Target, a bacterial DUF2283 domain-containing protein: MKSVLLGVRGLDFPGGDGRRVEGTQLFLAYPSEGVIGQESCKVFVQPNSCPSNIQDYIGAEIDVAYNNKGKVIGIEL

Starting antibody Fv, with heavy and light chains each numbered sequentially: VH: QVQLQQSGPGLVKPSQTLSLTCGISGDSINSGLTKWNWLRQSPSRGLEWLGRTRGWPIRINDYAVSMKSRITINPDTSRNQFSLQLNSVTPEDTAVYYCARVAIRTRPGSTKLTMVWGRGTLVTVSS VL: QSVLTQPPSASGTPGQRVTISCSGSSSNIGFFSVNWYQQVPGKPPKLLIYYDNKRASGVSDRFSGSKSGTSASLAISGLQSEDEADYYCEASDFSSGSEVFGGGTKLTVL

Backbone model:
């Protein structure tokens, strides 16, 4: 799904059981039926699915792939 | 070829506003996947990033956390330039100020990054 | 104090290999690409390496970059007198929302 990348936030904190929560939040905007302007959301991306230069594309359109459970499985720049 | 021309005063009094301009030739300030940065360099703090304005498709400004309360970066599409305003300066703002263009170009199997720097402007903050 | 840590100086003799380290954290080098710059006195910085290990246009293949974990390294092989300069590392940092630099390394060619 094509979306405009509005922002990027890194997450890196200890989980409840000693496993670290690591990854990247993306802040996205996209046209949506019934929305004047654009709808927005934030999505979580696993470290192995997020390009290390993603911050260069803030303000640009990117292509985000989701599985049937709504989880991000890929990013095309 | 892209060139950047810096202009602005070299001497600013404490508590006043530092204003610099970076003119652009050989490119548009609205060019896609392009970032227009201001930086500075001093012996005491070294090289510091101050902020940027981004080109098309969506203009987003980013500012260094240390500067957010005092800094403004303004694009000027009609003059093809971008400016730096730094309010309430002190002698600690004395530095060489640079503007810089960072651009990326994506091709299948390859992404290339290029930079162009202005020549620098020494700004002294003194009574 | 710089956010990224570099040794303040390095040295080598002509023809040798020199490395310059850059130490960061999980909020910068651990997440984002590293750039390297060369600066000759009186001139603006010049991009040498971007995206950790890619050489900028016109940069000699004697320069190479690498990254492991939260640390990066610039290597200069076949050291020449014109390599005497200041070298800076840089990365984006998500904790401050800024670009952050190392303090610089002054390279002396003996």
């Amino acid at each position: 799904m094509k979306s405009v990348l509005l922002g990027v936030r890194g997450l890196d904190f200890p989980g409840g059981d000693g496993r670290r929560v690591e990854g990247t939040q993306l802040f996205l905007a996209y046209p949506s039926e019934g929305v004047i302007g654009q709808e927005s959301c934030k999505v979580f991306v696993q470290p192995n699915s997020c390009p290390s230069n993603i911050q260069d594309y803030i303000g640009a359109e990117i292509d985000v792939a989701y599985n049937n459970k709504g989880k991000v499985i890929g990013i095309e720049l | 070829q892209v060139q950047l021309q810096q202009s602005g005063p070299g001497l600013v009094k404490p508590s006043q506003t530092l204003s610099l301009t970076c003119g652009i030739s050989g490119d548009s300030i609205n060019s896609g996947l392009t970032k227009w940065n201001w930086l500075r360099q001093s012996p005491s703090r070294g090289l510091e990033w101050l902020g940027r304005t981004r080109g098309w498709p969506i203009r987003i400004n980013d500012y260094a956390v240390s500067m957010k309360s005092r800094i403004t970066i303004n694009p000027d599409t009609s003059r093809n330039q971008f400016s730096l305003q730094l309010n309430s300066v002190t002698p600690e703002d004395t530095a060489v100020y640079y503007c810089a263009r960072v651009a990326i170009r994506t091709r299948p199997g390859s992404t290339k990054l290029t930079m162009v720097w202005g020549r620098g402007t020494l700004v002294t903050v003194s009574s | 104090q710089s956010v990224l840590t570099q040794p303040p100086s390095a040295s080598g003799t002509p023809g040798q290999r020199v490395t310059i380290s850059c130490s960061g954290s999980s909020s910068n080098i651990g997440f984002f690409s590293v750039n390297w710059y060369q600066q000759v006195p009186g001139k603006p910085p010049k991009l040498l390496i971007y995206y950790d290990n890619k050489r900028a246009s016109g940069v000699s293949d004697r320069f190479s970059g690498s990254k492991s974990g939260t640390s990066a390294s610039l290597a200069i092989s076949g050291l020449q007198s014109e390599d005497e300069a200041d070298y800076y590392c840089e990365a984006s940092d998500f904790s401050s929302g800024s670009e952050v630099f190392g303090g610089g390394t002054k390279l002396t060619v003996l």

All structures and binding outcomes here are computed predictions rather than laboratory measurements.

Problem: Do heavy T106R and T111S confer improved recognition of the target?

Solution: Yes, predicted recognition improves. Heavy T106 hydrogen-bonds to target Y57, whereas the longer arginine packs against target Y57 and L77 and bonds to the E61 backbone. Heavy S111 gains a hydrogen bond to target Y57, which threonine only grazes. Either replacement may help, and both enter the parent sequence, on which later designs build.

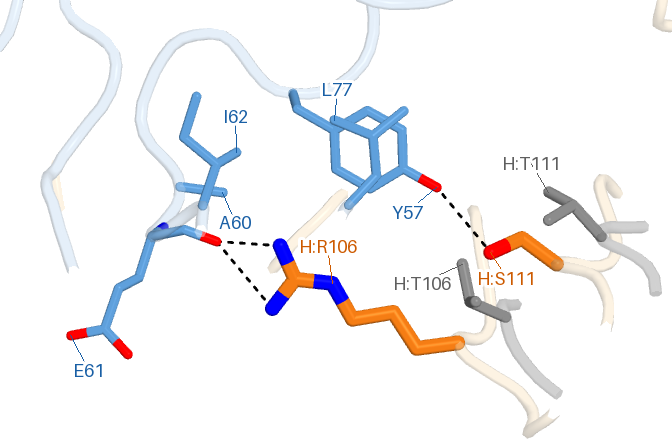
Heavy T106R and T111S near target Y57, E61 and L77, with old side chains gray, new ones orange and target residues blue. Here and below, any dashes link polar atoms that lie close in one sampled model; a bond that most other predictions lack is treated as absent in the text.

Problem: How do heavy R59Q and R106I change affinity?

Solution: They are predicted to lower it, so the parent sequence stays. Heavy 59 has no lasting target contact either way. Heavy I106 still touches target Y57 but loses L77 and E61, and heavy L33 leaves target Y57. These losses probably outweigh new packing by heavy W56 and light F94.

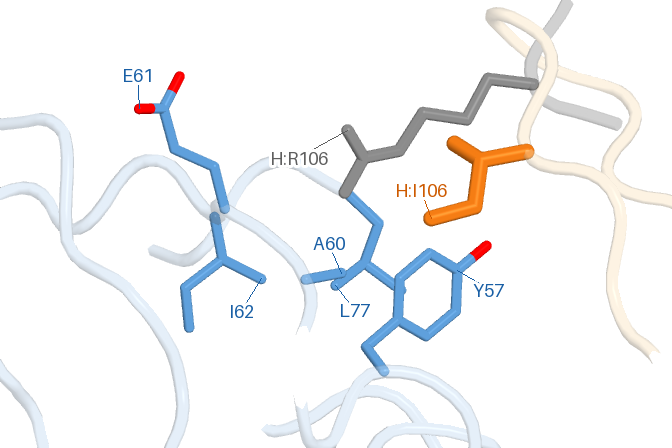
Heavy R106I near target Y57, E61 and L77.

Problem: Does light F31H weaken binding?

Solution: No, it strengthens predicted binding and joins the parent sequence. Both rings rest against target G23, but histidine adds a hydrogen bond to target T24. A ring with polar nitrogens seems to satisfy both neighbors.

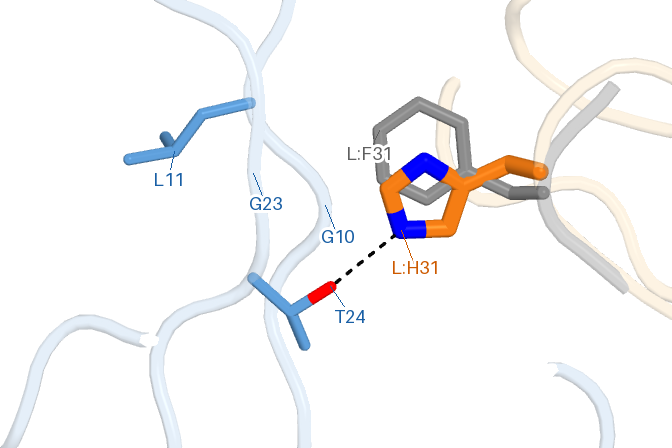
Light F31H beside target G23 and T24.

Problem: Is the design with light S26D a worse binder than the parent sequence?

Solution: Yes, it is expected to bind worse, so serine stays. Light S26 hydrogen-bonds to target D12. Aspartate gains a salt bridge to target R20 but brings negative charge close to target D12 and E22, where repulsion likely dominates.

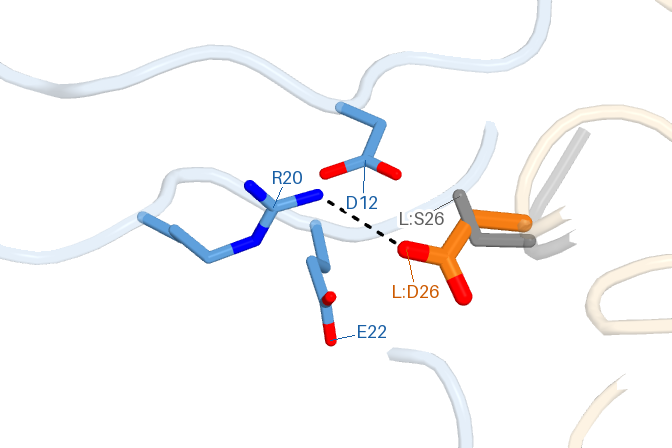
Light S26D among target D12, R20 and E22.

Problem: Does light S33T sacrifice binding strength?

Solution: No, computed strength is about the same, and the parent sequence stands. Both residues touch target S52 and share a backbone hydrogen bond with it, which needs no particular side chain. Threonine's added contact with target N53 brings no evident benefit.

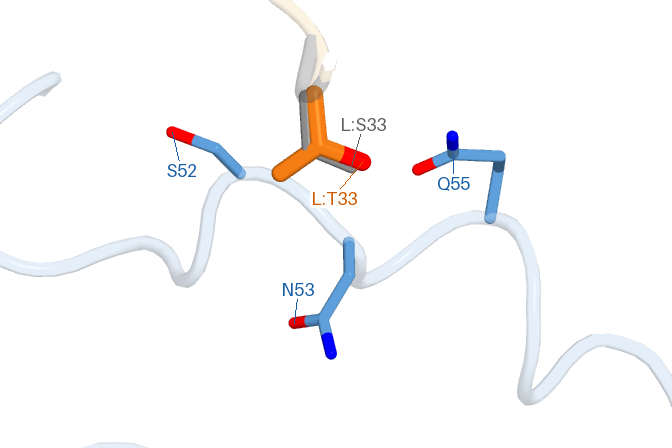
Light S33T beside target S52 and N53.

Problem: How does the light H31Q design compare with the parent sequence in affinity?

Solution: Its predicted affinity falls short, so histidine remains. Glutamine preserves the hydrogen bond to target T24 but gives up packing against G23. Phenylalanine offers only the packing and glutamine only the bond, suggesting that this position benefits from both.

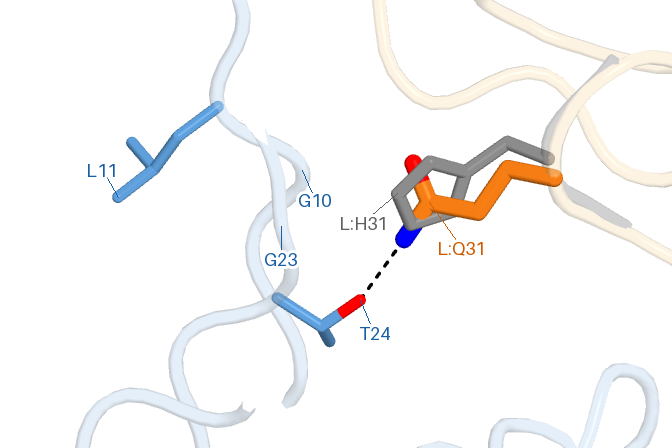
Light H31Q beside target G23 and T24.

Problem: Do heavy R54L and light D52G improve recognition of the target?

Solution: No, modelled recognition worsens, and neither is kept. Heavy R54 bonds to the target Q55 backbone and packs against target I58, while leucine merely brushes target I58 and G59. Light G52 loses a faint contact with target S52. Heavy K35 also trades its salt bridge with target D56 for other contacts. Poorer packing at heavy 54 is a plausible cause, though it is not isolated.

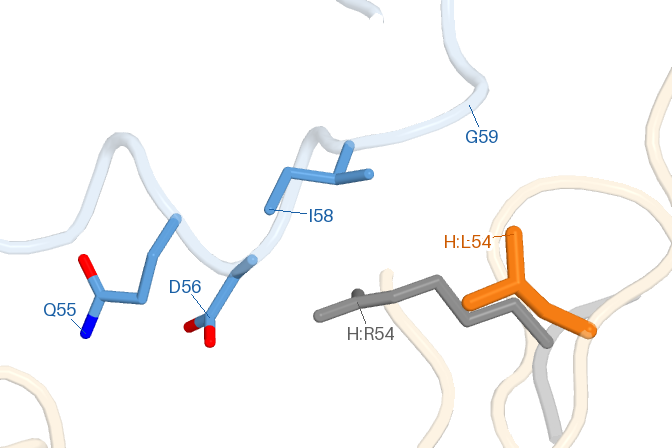
Heavy R54L near target Q55, I58 and G59.

Problem: How does heavy R54Y change affinity?

Solution: It leaves predicted affinity about level, and arginine stays. Tyrosine retains packing against target I58 without the bond to target Q55, and heavy K35 again loses its salt bridge. The packing may therefore matter more than either polar contact.

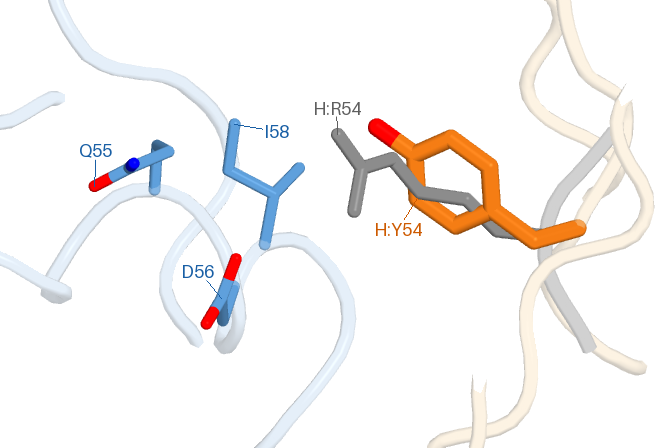
Heavy R54Y near target Q55, D56 and I58.

Problem: Do heavy L33Y and light S92D weaken binding?

Solution: Yes, predicted binding weakens, and both are dropped. Heavy Y33 keeps leucine's contact with target A60 but loses Y57, while heavy R106 loses target L77. Light D92 holds target Q55 as serine does, yet places negative charge near target D56. Lost packing, repulsion or both could be responsible.

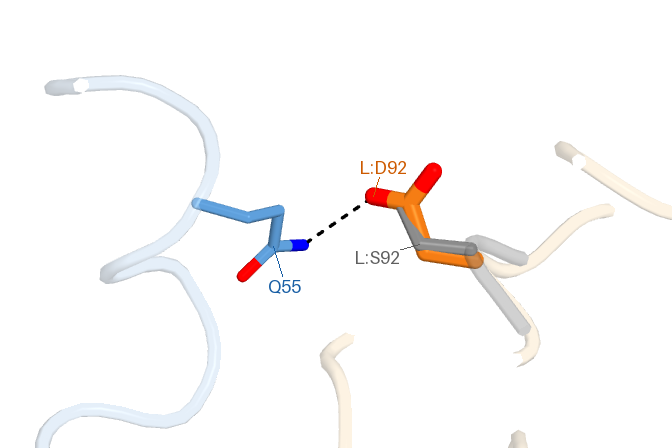
Light S92D beside target Q55.

Problem: With heavy I104R and light S33T, does the design bind worse than the parent sequence?

Solution: Yes, it is predicted to bind far worse and is discarded. No reliable bound arrangement emerges, so its contacts are unknown. Since light S33T alone is tolerated, suspicion falls on heavy I104R, which puts a long, charged side chain where isoleucine lies against target D56 and Y57.

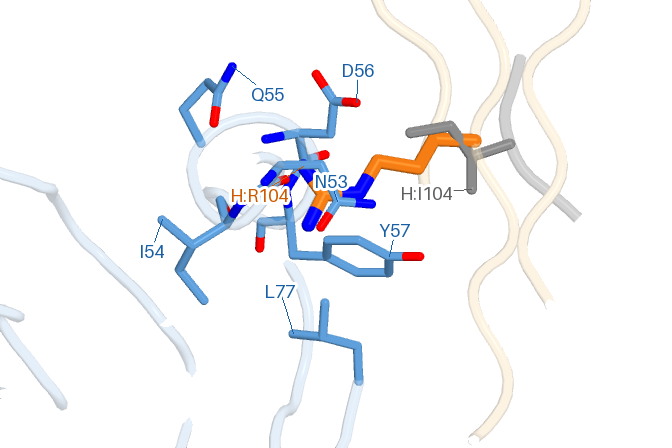
Heavy I104R, overlaid on the parent sequence's pose, near target D56 and Y57.

Problem: Do heavy R54M and I104K sacrifice binding strength?

Solution: Yes, computed strength drops sharply, and the parent sequence stands. Heavy M54 keeps target I58 and loses the Q55 bond, much like the tolerated tyrosine. Heavy K104 still lies against target D56 and Y57 and gains a salt bridge to D56, while heavy K35 loses its own. Both designs with positive charge at heavy 104 fare badly, perhaps because burying charge is costly, though neither tests it alone.

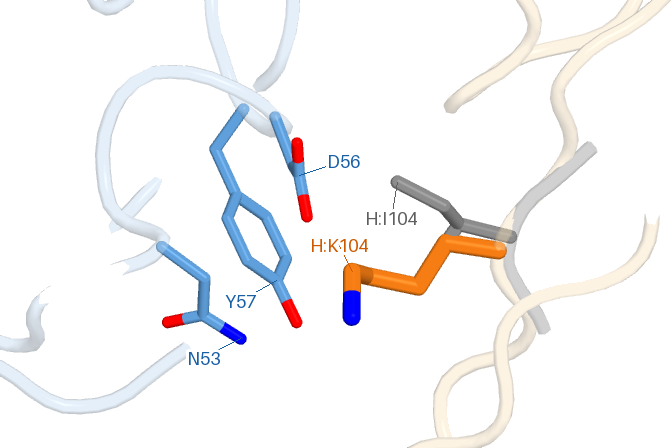
Heavy I104K near target N53, D56 and Y57.

Problem: Do light S33V and Y51R confer better recognition of the target?

Solution: No, predicted recognition is much worse, and both are rejected. In the parent sequence, light S33 bonds to the target S52 backbone and light Y51 rests against target N53. This design cannot be placed reliably on the target, so contacts cannot explain the drop or assign it to either replacement.

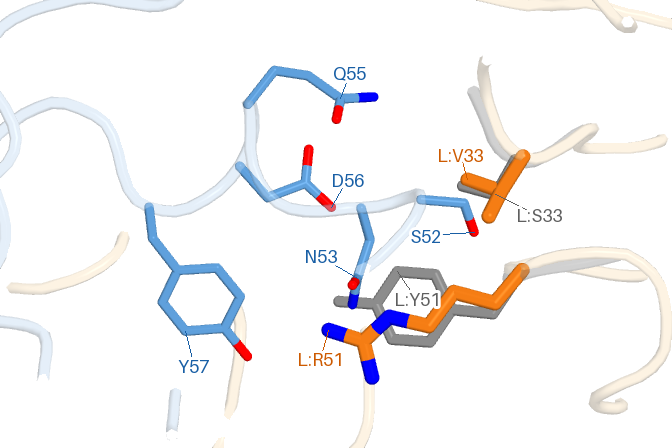
Light S33V and Y51R, overlaid on the parent sequence's pose, near target S52 and N53.

Problem: What does heavy P57V do to affinity?

Solution: It is expected to leave affinity about unchanged, and proline stays. Proline packs against target G59. Valine, which has the backbone NH that proline lacks, forms a backbone hydrogen bond there and touches target V4 and A60, without an evident net gain.

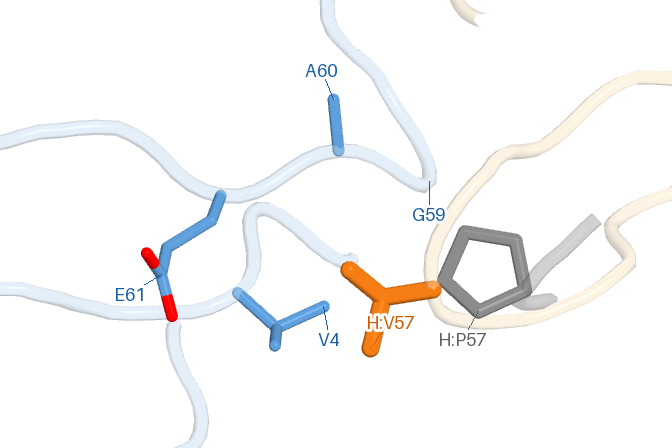
Heavy P57V near target V4, G59 and A60.

Problem: Do heavy L33F and light Y51F weaken binding?

Solution: Yes, modelled binding weakens, and neither is retained. Light F51 preserves tyrosine's packing against target N53. Heavy F33 keeps target A60 but loses Y57, and heavy R106 loses target L77. The design with heavy L33Y shows the same losses, suggesting that an aromatic ring fits here less well than leucine.

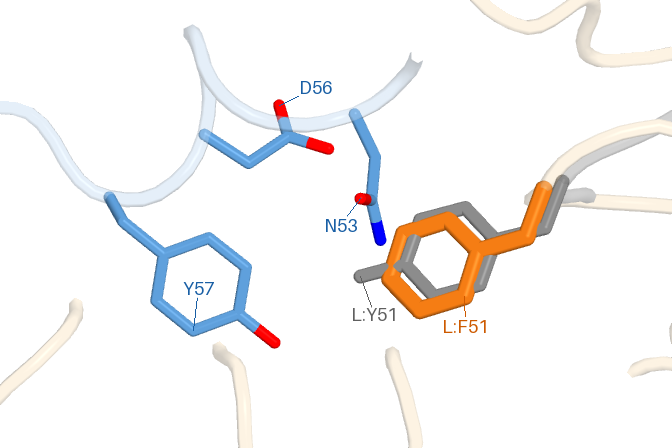
Light Y51F near target N53, D56 and Y57.

Problem: Do heavy S111E and light D52W make a worse binder than the parent sequence?

Solution: Yes, predicted binding is worse, and both are set aside. Heavy E111 keeps the hydrogen bond to target Y57 and adds one to N53, while light W52, like aspartate, only skims target S52. These contacts do not explain the decline.

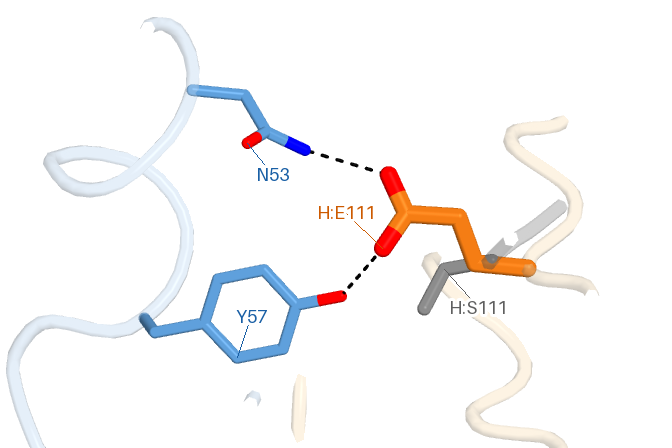
Heavy S111E beside target N53 and Y57.

Problem: Do heavy K35Q and light S92T sacrifice binding strength?

Solution: No, predicted strength improves, and both enter the parent sequence. Heavy Q35 exchanges lysine's salt bridge with target D56 for a hydrogen bond. Light T92 keeps serine's bond and packing with target Q55, while light S33 trades packing for another hydrogen bond to target S52. Neutral glutamine may be easier to bury, or threonine may fit more snugly, but their effects are not separated.

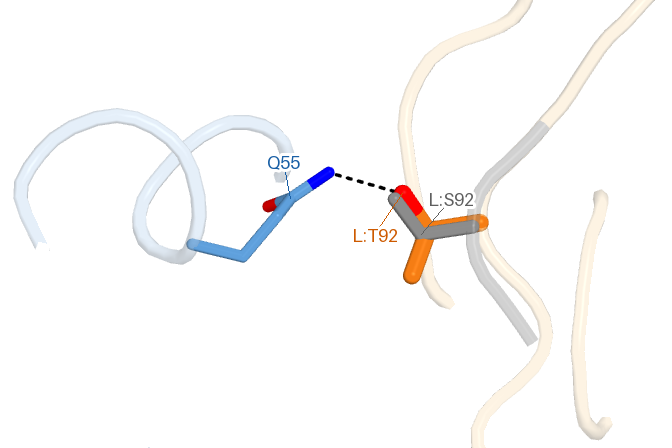
Light S92T beside target Q55.

Problem: How does the affinity of the heavy P57L design compare with that of the parent sequence?

Solution: The predicted affinities match closely, so proline remains. Leucine swaps packing against target G59 for a backbone hydrogen bond and reaches target E61, while heavy W56 also bonds to the target G59 backbone. As with valine, new contacts bring no clear advantage.

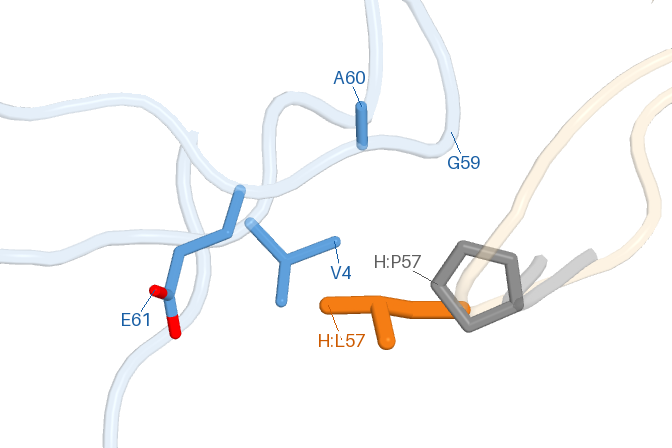
Heavy P57L near target G59 and E61.

Problem: Do light S33G and Y51S improve recognition of the target?

Solution: No, computed recognition worsens, and the parent sequence stays. Light G33 keeps the backbone bond to target S52 but loses serine's additional hydrogen bond. Light S51 scarcely reaches target N53, which tyrosine both packs against and bonds to. Shortening either side chain could account for the loss.

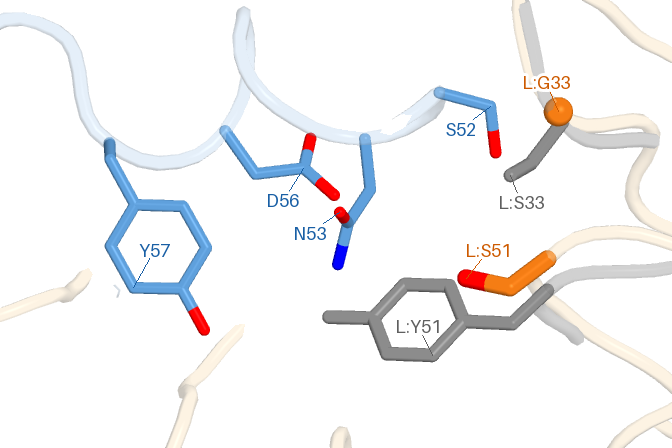
Light S33G and Y51S near target S52 and N53.

The best design overall carries heavy K35Q, T106R and T111S with light F31H and S92T. It is predicted to bind far better than the starting antibody, with moderate confidence in the modelled interface.

Final sequence: VH: QVQLQQSGPGLVKPSQTLSLTCGISGDSINSGLTQWNWLRQSPSRGLEWLGRTRGWPIRINDYAVSMKSRITINPDTSRNQFSLQLNSVTPEDTAVYYCARVAIRRRPGSSKLTMVWGRGTLVTVSS VL: QSVLTQPPSASGTPGQRVTISCSGSSSNIGHFSVNWYQQVPGKPPKLLIYYDNKRASGVSDRFSGSKSGTSASLAISGLQSEDEADYYCEATDFSSGSEVFGGGTKLTVL

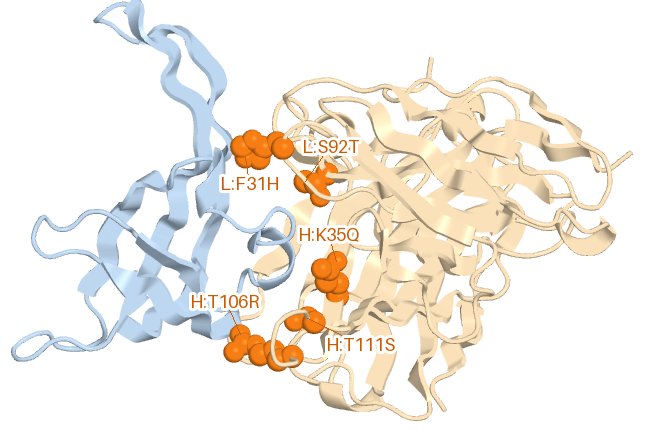
The whole final complex, with the target pale blue, the binder pale orange and side chains that differ from the start as orange spheres.

The predictions favor a binder that covers the target from Q55 to I58 with close packing and hydrogen bonds. Around target Y57, they favor aliphatic side chains at heavy 33 and 104, with the pairing of a long arginine at heavy 106 and a small serine at heavy 111. Target D56 and Q55 suit the neutral, polar pair of heavy Q35 and light T92. Heavy 54 appears to need enough reach to pack against target I58, while heavy 57 accepts proline, valine or leucine.

Elsewhere, the predictions favor histidine at light 31 for target G23 and T24, a small hydroxyl side chain at light 33 for target S52, and tyrosine at light 51 for target N53. They disfavor aspartate at light 26, beside the target's acidic residues. On the less certain evidence of paired replacements, they also disfavor aspartate at light 92, aromatic rings at heavy 33 and, especially, positive charge at heavy 104 or the combination of light V33 and R51.